Nanobody variants against a Mor transcription activator family protein

A phenylalanine, flanked by tyrosines and charged side chains, marks the largely helical site on this target, a Mor transcription activator family protein from Sphingobacteriaceae.

Target sequence, possibly one domain of the protein: MPVSKIKSNIEIINELKSTGALKSLVQCGLFPAKVVYHREIYFYVDAKVEAGEKKSHAVREAAIQFNIDERNIYRILKSFSSKFLYIYE

Starting nanobody: QVQLQESGGGLVQAGGSLRLSCAASGSIDSIIYMGWYRQAPGKQRELVAHSTNYLPPKYADSVKGRFTISRDNAKNTVYLQMNSLKPEDTAVYYCNAIIVTRGYTARDYWGQGTQVTVSS

Here is the predicted structure of the unmutated complex.
Amino acid sequence: MPVSKIKSNIEIINELKSTGALKSLVQCGLFPAKVVYHREIYFYVDAKVEAGEKKSHAVREAAIQFNIDERNIYRILKSFSSKFLYIYE
Amino acid sequence: QVQLQESGGGLVQAGGSLRLSCAASGSIDSIIYMGWYRQAPGKQRELVAHSTNYLPPKYADSVKGRFTISRDNAKNTVYLQMNSLKPEDTAVYYCNAIIVTRGYTARDYWGQGTQVTVSS
């Protein structure tokens, strides 16, 4: 009876954004505002890699653009790519 | 699909001003980066100014104090106000943006460029 689907964290965050829930959760204090900031960093690197840049170069560029060290960017990328088993009722 | 359209280039005397505009159109969820690059003949393309959603704008040292980047997020448009122009500012100016589309795909977009020519 339960249906399960594996989703990455970025897919879940995008679903919350599409319904308006992400904004609400941040505004009411249930999500830290940095989730929105980290989502932008994830997409910055993804767009550069998709355009043909080496991932290490895209991360160095993002470190400059977002004023965050490269190690934290790699953590963000890993965290947003992590997958969970999502169970439907 | 997303398109970038630059405008506002042209010929101006040294000491003059120009205002460049770049409008993004299409199925846009969000714009996470917008910036201006320029390329003079025989030179590599260089960053002029850029804007993200969370940090103050950043400028190349050669344009600080003379150029101002601004965004109108309601119009999906970025501007470059160029004051105190010098012949060294002569280049093709390119708009660049990283845009998340409605399908939550992020892509790096470039305009076709607009010529800025500063005469002495």

Numbering runs sequentially along each chain, without an antibody scheme. All structures and outcomes here are computed, with no measured affinity behind them.

At the start, the binder's Ile32, Val100 and Ala106 gather around that phenylalanine, target Phe43. CDR1 also reaches the target's Lys17 and Arg39, CDR2 covers its Tyr37, Glu40, Gln65 and Phe66, and CDR3 extends to its Asn14, Ala47 and Lys48. Each variant is made from, and compared with, the best design so far, called the working design.

1. With threonine in place of Ile32, glutamate in place of Thr52 and tyrosine in place of Arg107, the modelled interface deteriorates sharply. Originally Ile32 lies against target Glu40 and Phe43, Thr52 against target Phe66, and Arg107 against target Glu50. The variant cannot be placed reliably. Added polarity beside the target's aromatic rings may be responsible, but the mutations are not separated.

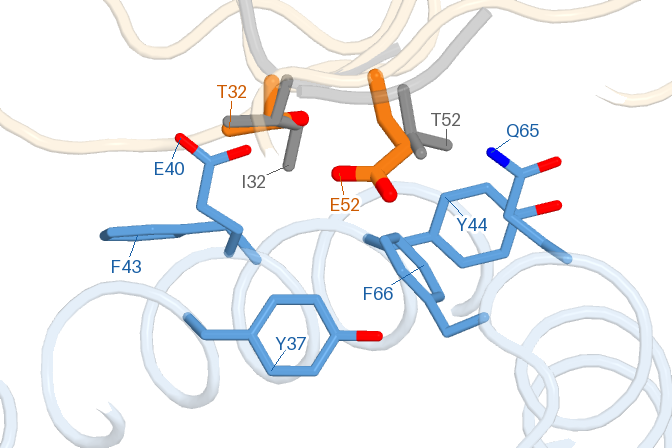
Threonine in place of Ile32 and glutamate in place of Thr52 near target Glu40, Phe43 and Phe66, with old side chains gray, new ones orange and target residues blue. These views use one predicted model apiece and draw its polar contacts as dashes; the text counts only contacts that most of the models share.

2. Asparagine in place of both Asp29 and Tyr104 gives a predicted loss. Asp29 forms salt bridges with target Lys17 and Arg39, whereas the neutral amide only grazes Lys17. Tyr104 covers target Asn14 and Ser18, and its shorter replacement reaches just Asn14. Either the missing charge or the missing ring could matter.

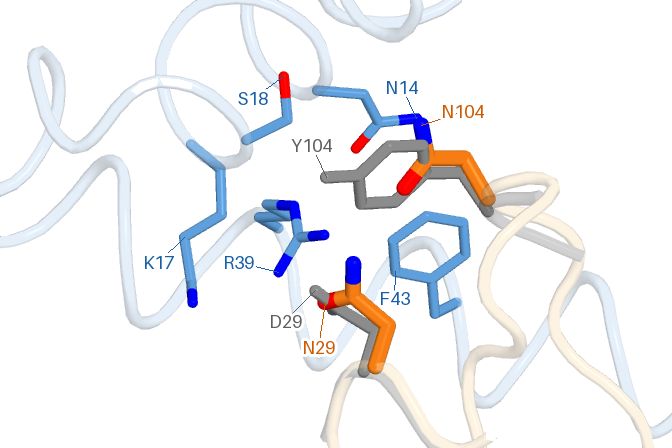
Asparagine in place of Tyr104 and Asp29, near target Asn14, Lys17, Ser18 and Arg39.

3. Phenylalanine in place of Tyr33, with asparagine in place of both Lys58 and Tyr104, is predicted to be harmful. Phe33 keeps the contacts with target Tyr44 and Gln65. However, position 58 loses its hydrogen bond to the backbone of target Ile64, Asn104 again misses target Ser18, and Asp29 loses its salt bridge to target Arg39.

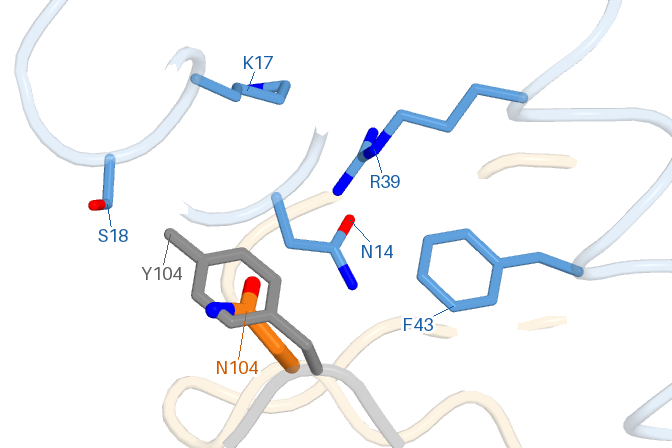
Asparagine in place of Tyr104, beside target Asn14 and Ser18.

4. A large predicted loss follows from isoleucine in place of Asp29 and tyrosine in place of His50. No dependable pose emerges. Isoleucine cannot form salt bridges with target Lys17 and Arg39, and tyrosine may be too bulky where His50 hydrogen-bonds to target Gln65.

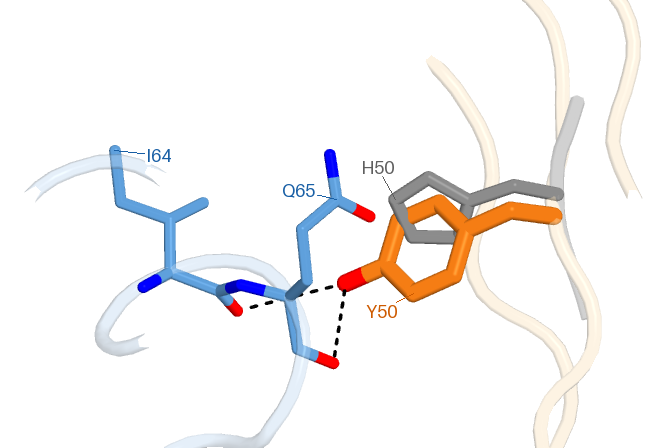
Tyrosine in place of His50, beside target Ile64 and Gln65.

5. Leucine in place of Asp29, arginine in place of Ser30 and glutamine in place of Tyr33 are together predicted to be very harmful. The binder's placement becomes uncertain. Ser30 originally skims target Arg39, so adding a positive charge there while removing the neighboring acid could cause repulsion. The ring that meets target Tyr44 and Gln65 is also gone.

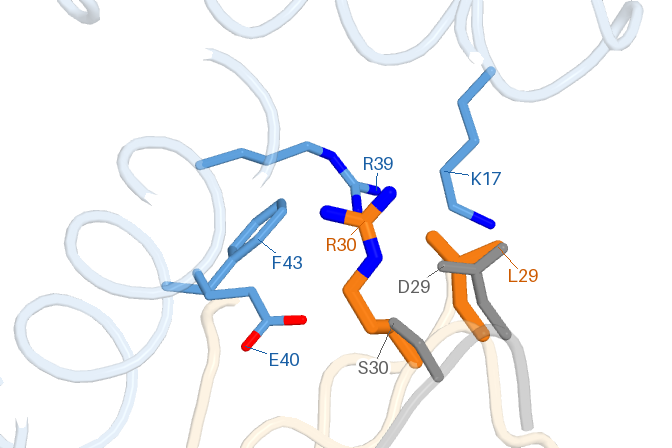
Arginine in place of Ser30 and leucine in place of Asp29, overlaid on the earlier pose near target Lys17 and Arg39.

6. With asparagine in place of Ile98 and glutamate in place of Asp108, the modelled interface deteriorates. Ile98 fits against target Tyr44, Ala47 and Lys48, while Asn98 only brushes the first two. Glu108 preserves the salt bridge to target Lys48, which points to lost hydrophobic packing as the likelier cause. Binder Tyr33 also leaves target Gln65, and Arg107 leaves target Glu50.

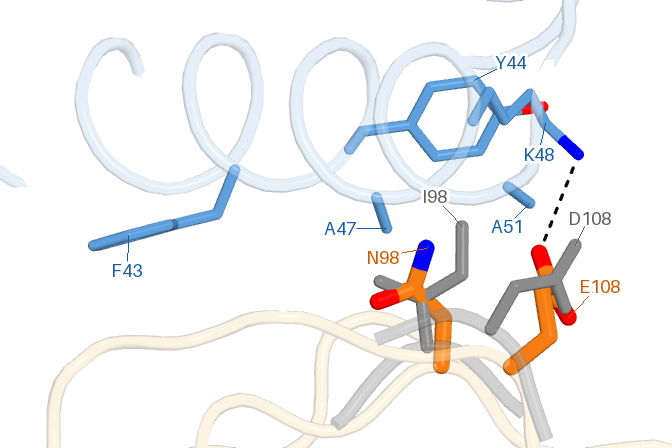
Asparagine in place of Ile98 and glutamate in place of Asp108, near target Tyr44, Ala47 and Lys48.

7. Tyrosine in place of Ser30 and phenylalanine in place of Arg107 bring a predicted loss. Tyr30 gains a hydrogen bond to target Arg39, but Asp29 loses its salt bridges to that residue and target Lys17. Phe107 gives up target Glu50 and hardly reaches target Ala47. New contacts elsewhere, including binder Asp108 against target Ala47 and Ala51, apparently do not compensate.

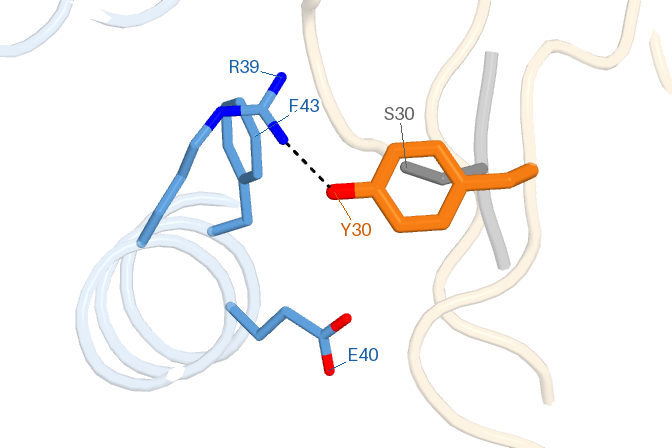
Tyrosine in place of Ser30, near target Arg39, Glu40 and Phe43.

8. With proline in place of Leu55, asparagine in place of Lys58 and phenylalanine in place of Tyr104, the modelled interface improves. Phe104 still covers target Asn14 and Ser18, suggesting that the hydroxyl is dispensable. Position 55 releases target Phe66, which binder Tyr54 takes up. The hydrogen bond from position 58 to target Ile64 disappears, as does Arg107's contact with target Glu50. These contacts do not readily explain the gain. All three mutations enter the working design.

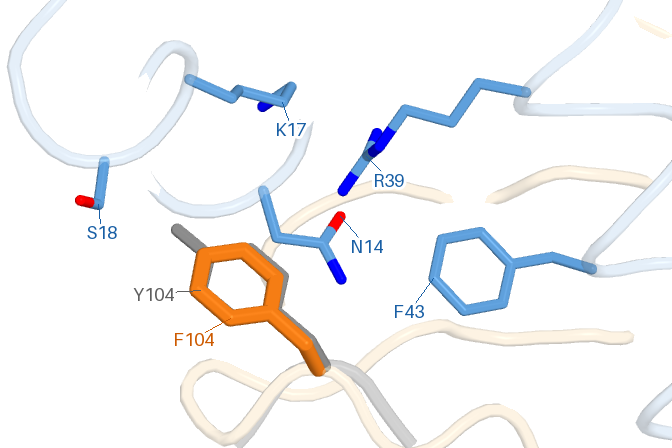
Phenylalanine in place of Tyr104, beside target Asn14 and Ser18.

9. Tyrosine in place of Thr52 is predicted to be helpful. Threonine touches target Gln65 and Phe66; the larger ring keeps both and also reaches target Tyr44, plausibly filling space between the aromatic side chains. Binder Tyr33 gains a hydrogen bond to target Lys48, His50 loses its bond to target Gln65, and Pro55 replaces Tyr54 against target Phe66. Tyr52 is carried forward.

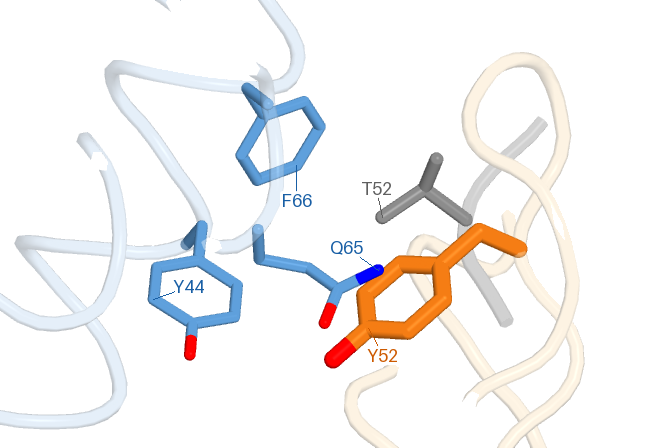
Tyrosine in place of Thr52, among target Tyr44, Gln65 and Phe66.

10. Histidine in place of Pro55, valine in place of Ile98 and alanine in place of Arg107 produce a large predicted loss. Val98 retains target Ala47 but not Lys48, Ala107 cannot reach target Glu50, and binder Tyr52 slips off target Tyr44. The reduced packing seems to outweigh new polar contacts, including a hydrogen bond from His55 to the backbone of target Gln65.

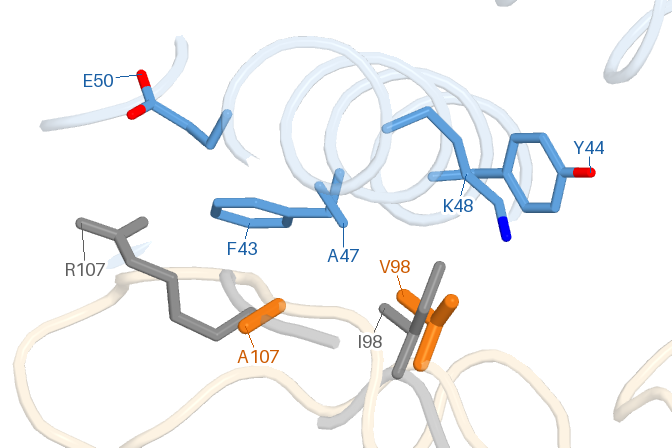
Valine in place of Ile98 and alanine in place of Arg107, near target Ala47, Lys48 and Glu50.

11. Isoleucine in place of Tyr54 and glutamine in place of Asn58 are predicted to be harmless, leaving the design about level. Ile54 keeps target Tyr37 but loses Glu40, and binder Pro55 now also meets that tyrosine, perhaps compensating. Either amide at position 58 only skims target Gln65. Neither mutation is kept.

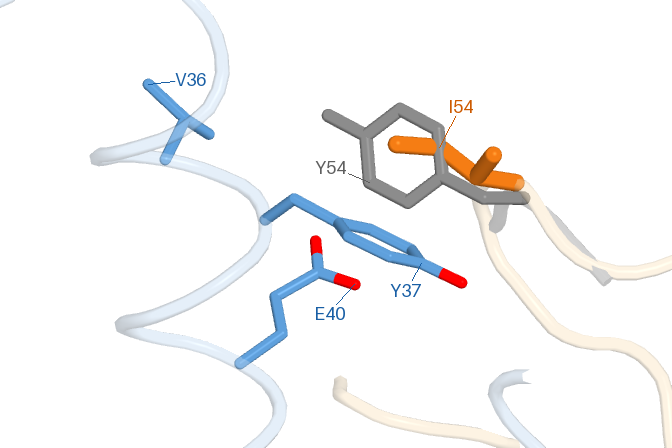
Isoleucine in place of Tyr54, near target Val36, Tyr37 and Glu40.

12. Asparagine in place of Thr101 and valine in place of Asp108 yield a predicted gain. Asp108 has no stable partner in the working design, whereas valine settles on target Ala47 and Ala51, whose methyl groups suit a nonpolar neighbor. Position 101 makes no lasting contact before or after, so valine is the likelier contributor, though it is not tested alone. Binder Phe104 regains target Ser18, and Tyr33 loses its hydrogen bond to target Lys48. Both mutations are kept.

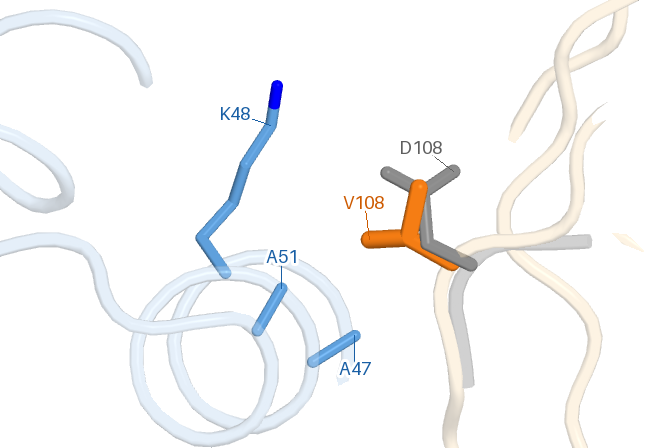
Valine in place of Asp108, beside target Ala47, Lys48 and Ala51.

13. With valine in place of Asn53, the modelled interface deteriorates. Both side chains rest against target Glu40, but only asparagine hydrogen-bonds to it, so the carboxylate probably needs a polar partner. Binder Tyr33 also loses target Tyr44, and Asn58 loses the hydrogen bond it now makes to target Gln65 in the working design.

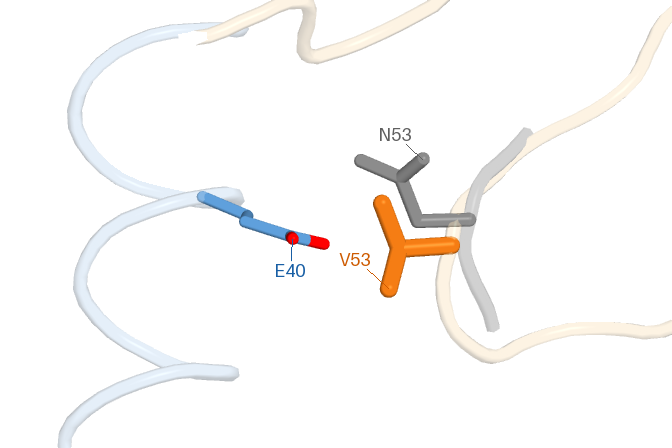
Valine in place of Asn53, beside target Glu40.

14. Threonine in place of Tyr52 and asparagine in place of Phe104 are predicted to be harmful. Each mutation removes a ring and shortens the binder's reach: Thr52 misses target Tyr44, and Asn104 misses target Ser18. The hydrogen bond from binder His50 to target Gln65 returns but appears insufficient.

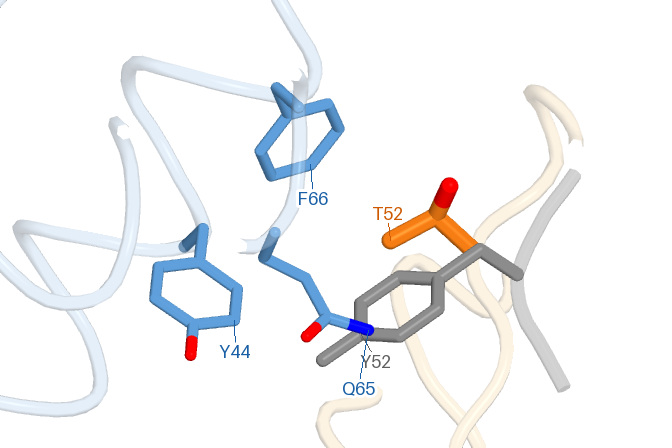
Threonine in place of Tyr52, near target Tyr44, Gln65 and Phe66.

15. Threonine in place of Tyr52, this time with valine in place of Pro55, gives a predicted loss. Valine touches target Phe66 as proline does, while Thr52 again falls short of target Tyr44. Binder His50 takes over from Asn58 in hydrogen-bonding to target Gln65. The result is consistent with a preference for the ring at position 52.

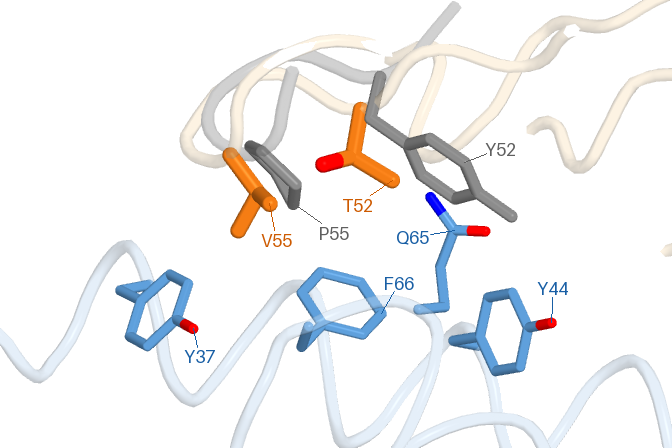
Threonine in place of Tyr52 and valine in place of Pro55, near target Tyr37, Tyr44, Gln65 and Phe66.

16. Glutamate in place of Ile32 makes the modelled interface deteriorate severely. Isoleucine nestles among target Glu40, Phe43 and Tyr44, and the variant has no trustworthy pose. A carboxylate here would probably be partly buried against aromatic rings and repelled by the target's own glutamate.

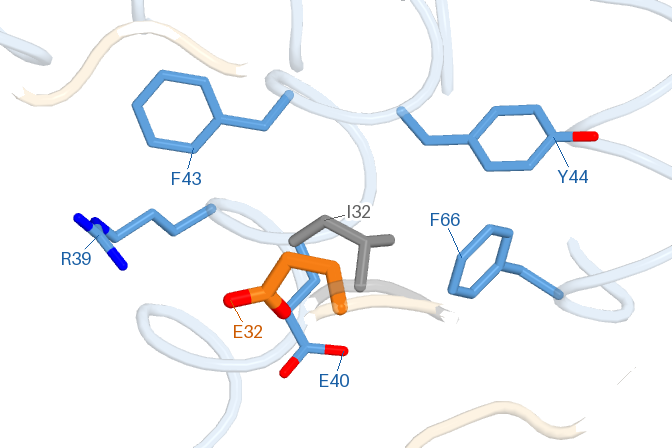
Glutamate in place of Ile32, overlaid on the earlier pose near target Glu40, Phe43 and Tyr44.

17. Glutamate in place of Asp29 and tyrosine in place of Ala106 are predicted to be very harmful. The complex cannot be modelled with confidence. Ala106 sits against target Phe43 and Ala47, where a tyrosine may not fit. Glu29 keeps the charge, though its extra length could upset pairing with target Lys17 and Arg39.

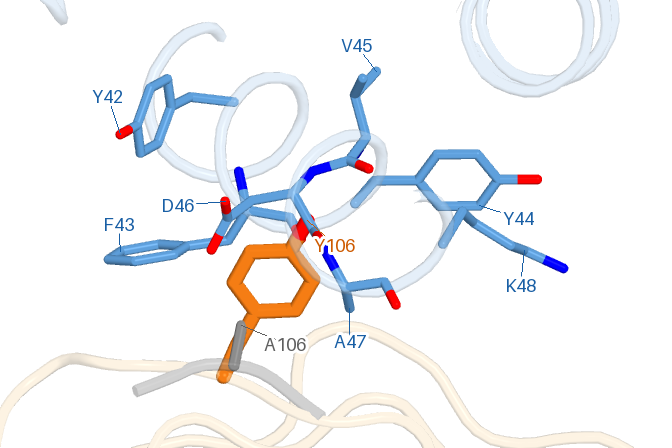
Tyrosine in place of Ala106, overlaid on the earlier pose near target Phe43, Asp46 and Ala47.

18. Alanine in place of Ile98 and valine in place of Ala106 cause a large predicted loss. Ala98 abandons target Tyr44 and Lys48 and scarcely meets Ala47. Val106 keeps target Phe43 and Ala47 and adds Asp46, while binder Tyr52 leaves target Phe66. A cavity at position 98 is a plausible cause, and crowding at position 106 may contribute.

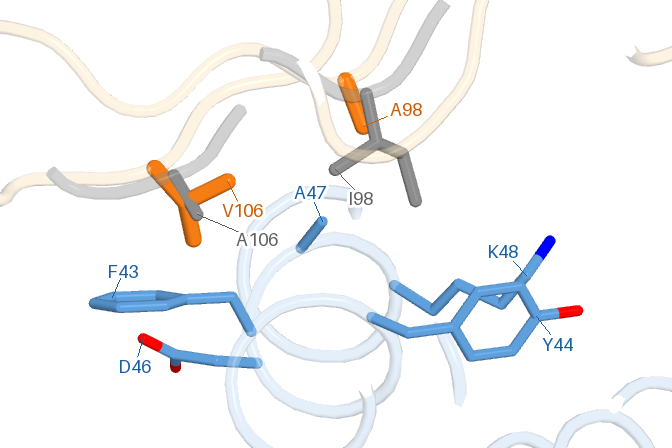
Valine in place of Ala106 and alanine in place of Ile98, near target Phe43, Tyr44, Asp46 and Ala47.

The best design overall is variant 12, a large predicted gain over the start with a confidently modelled interface. Its new residues are Tyr52, Pro55, Asn58, Asn101, Phe104 and Val108.

Final sequence: QVQLQESGGGLVQAGGSLRLSCAASGSIDSIIYMGWYRQAPGKQRELVAHSYNYPPPNYADSVKGRFTISRDNAKNTVYLQMNSLKPEDTAVYYCNAIIVNRGFTARVYWGQGTQVTVSS

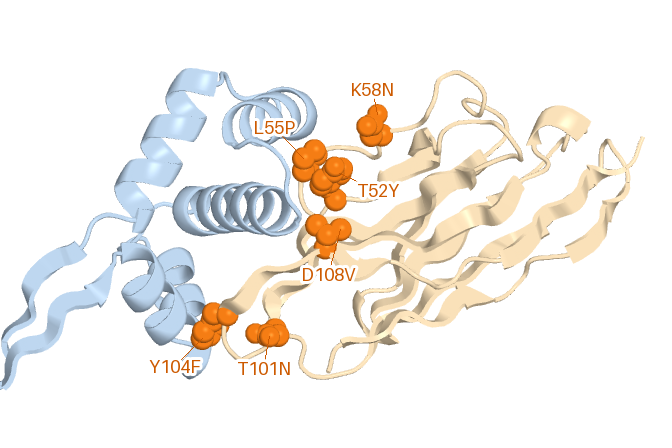
The final complex, with the target pale blue, the binder pale orange and side chains that differ from the start as orange spheres.

The predictions favor a binder that lays closely fitted nonpolar side chains along the target's Phe43, Tyr44, Ala47 and Ala51: isoleucine at binder positions 32 and 98, valine at 100 and 108, and alanine at 106. They favor tyrosine at 52, spanning target Tyr44, Gln65 and Phe66, which is the only gain traced to a single mutation. An aromatic ring at 104 suits target Asn14 and Ser18. Around this packing, they favor aspartate at 29 for target Lys17 and Arg39, and a hydrogen-bond donor at 53 for target Glu40. Binder positions 54, 55 and 58 appear more tolerant.

The clearest things to avoid are an acid at 32 and loss of the polar side chain at 53. Combined mutations also argue, less directly, against replacing Asp29, shrinking Ile98 or making it polar, removing the ring at 104, enlarging Ala106, and giving up Arg107, which forms a salt bridge with target Glu50 in the final model.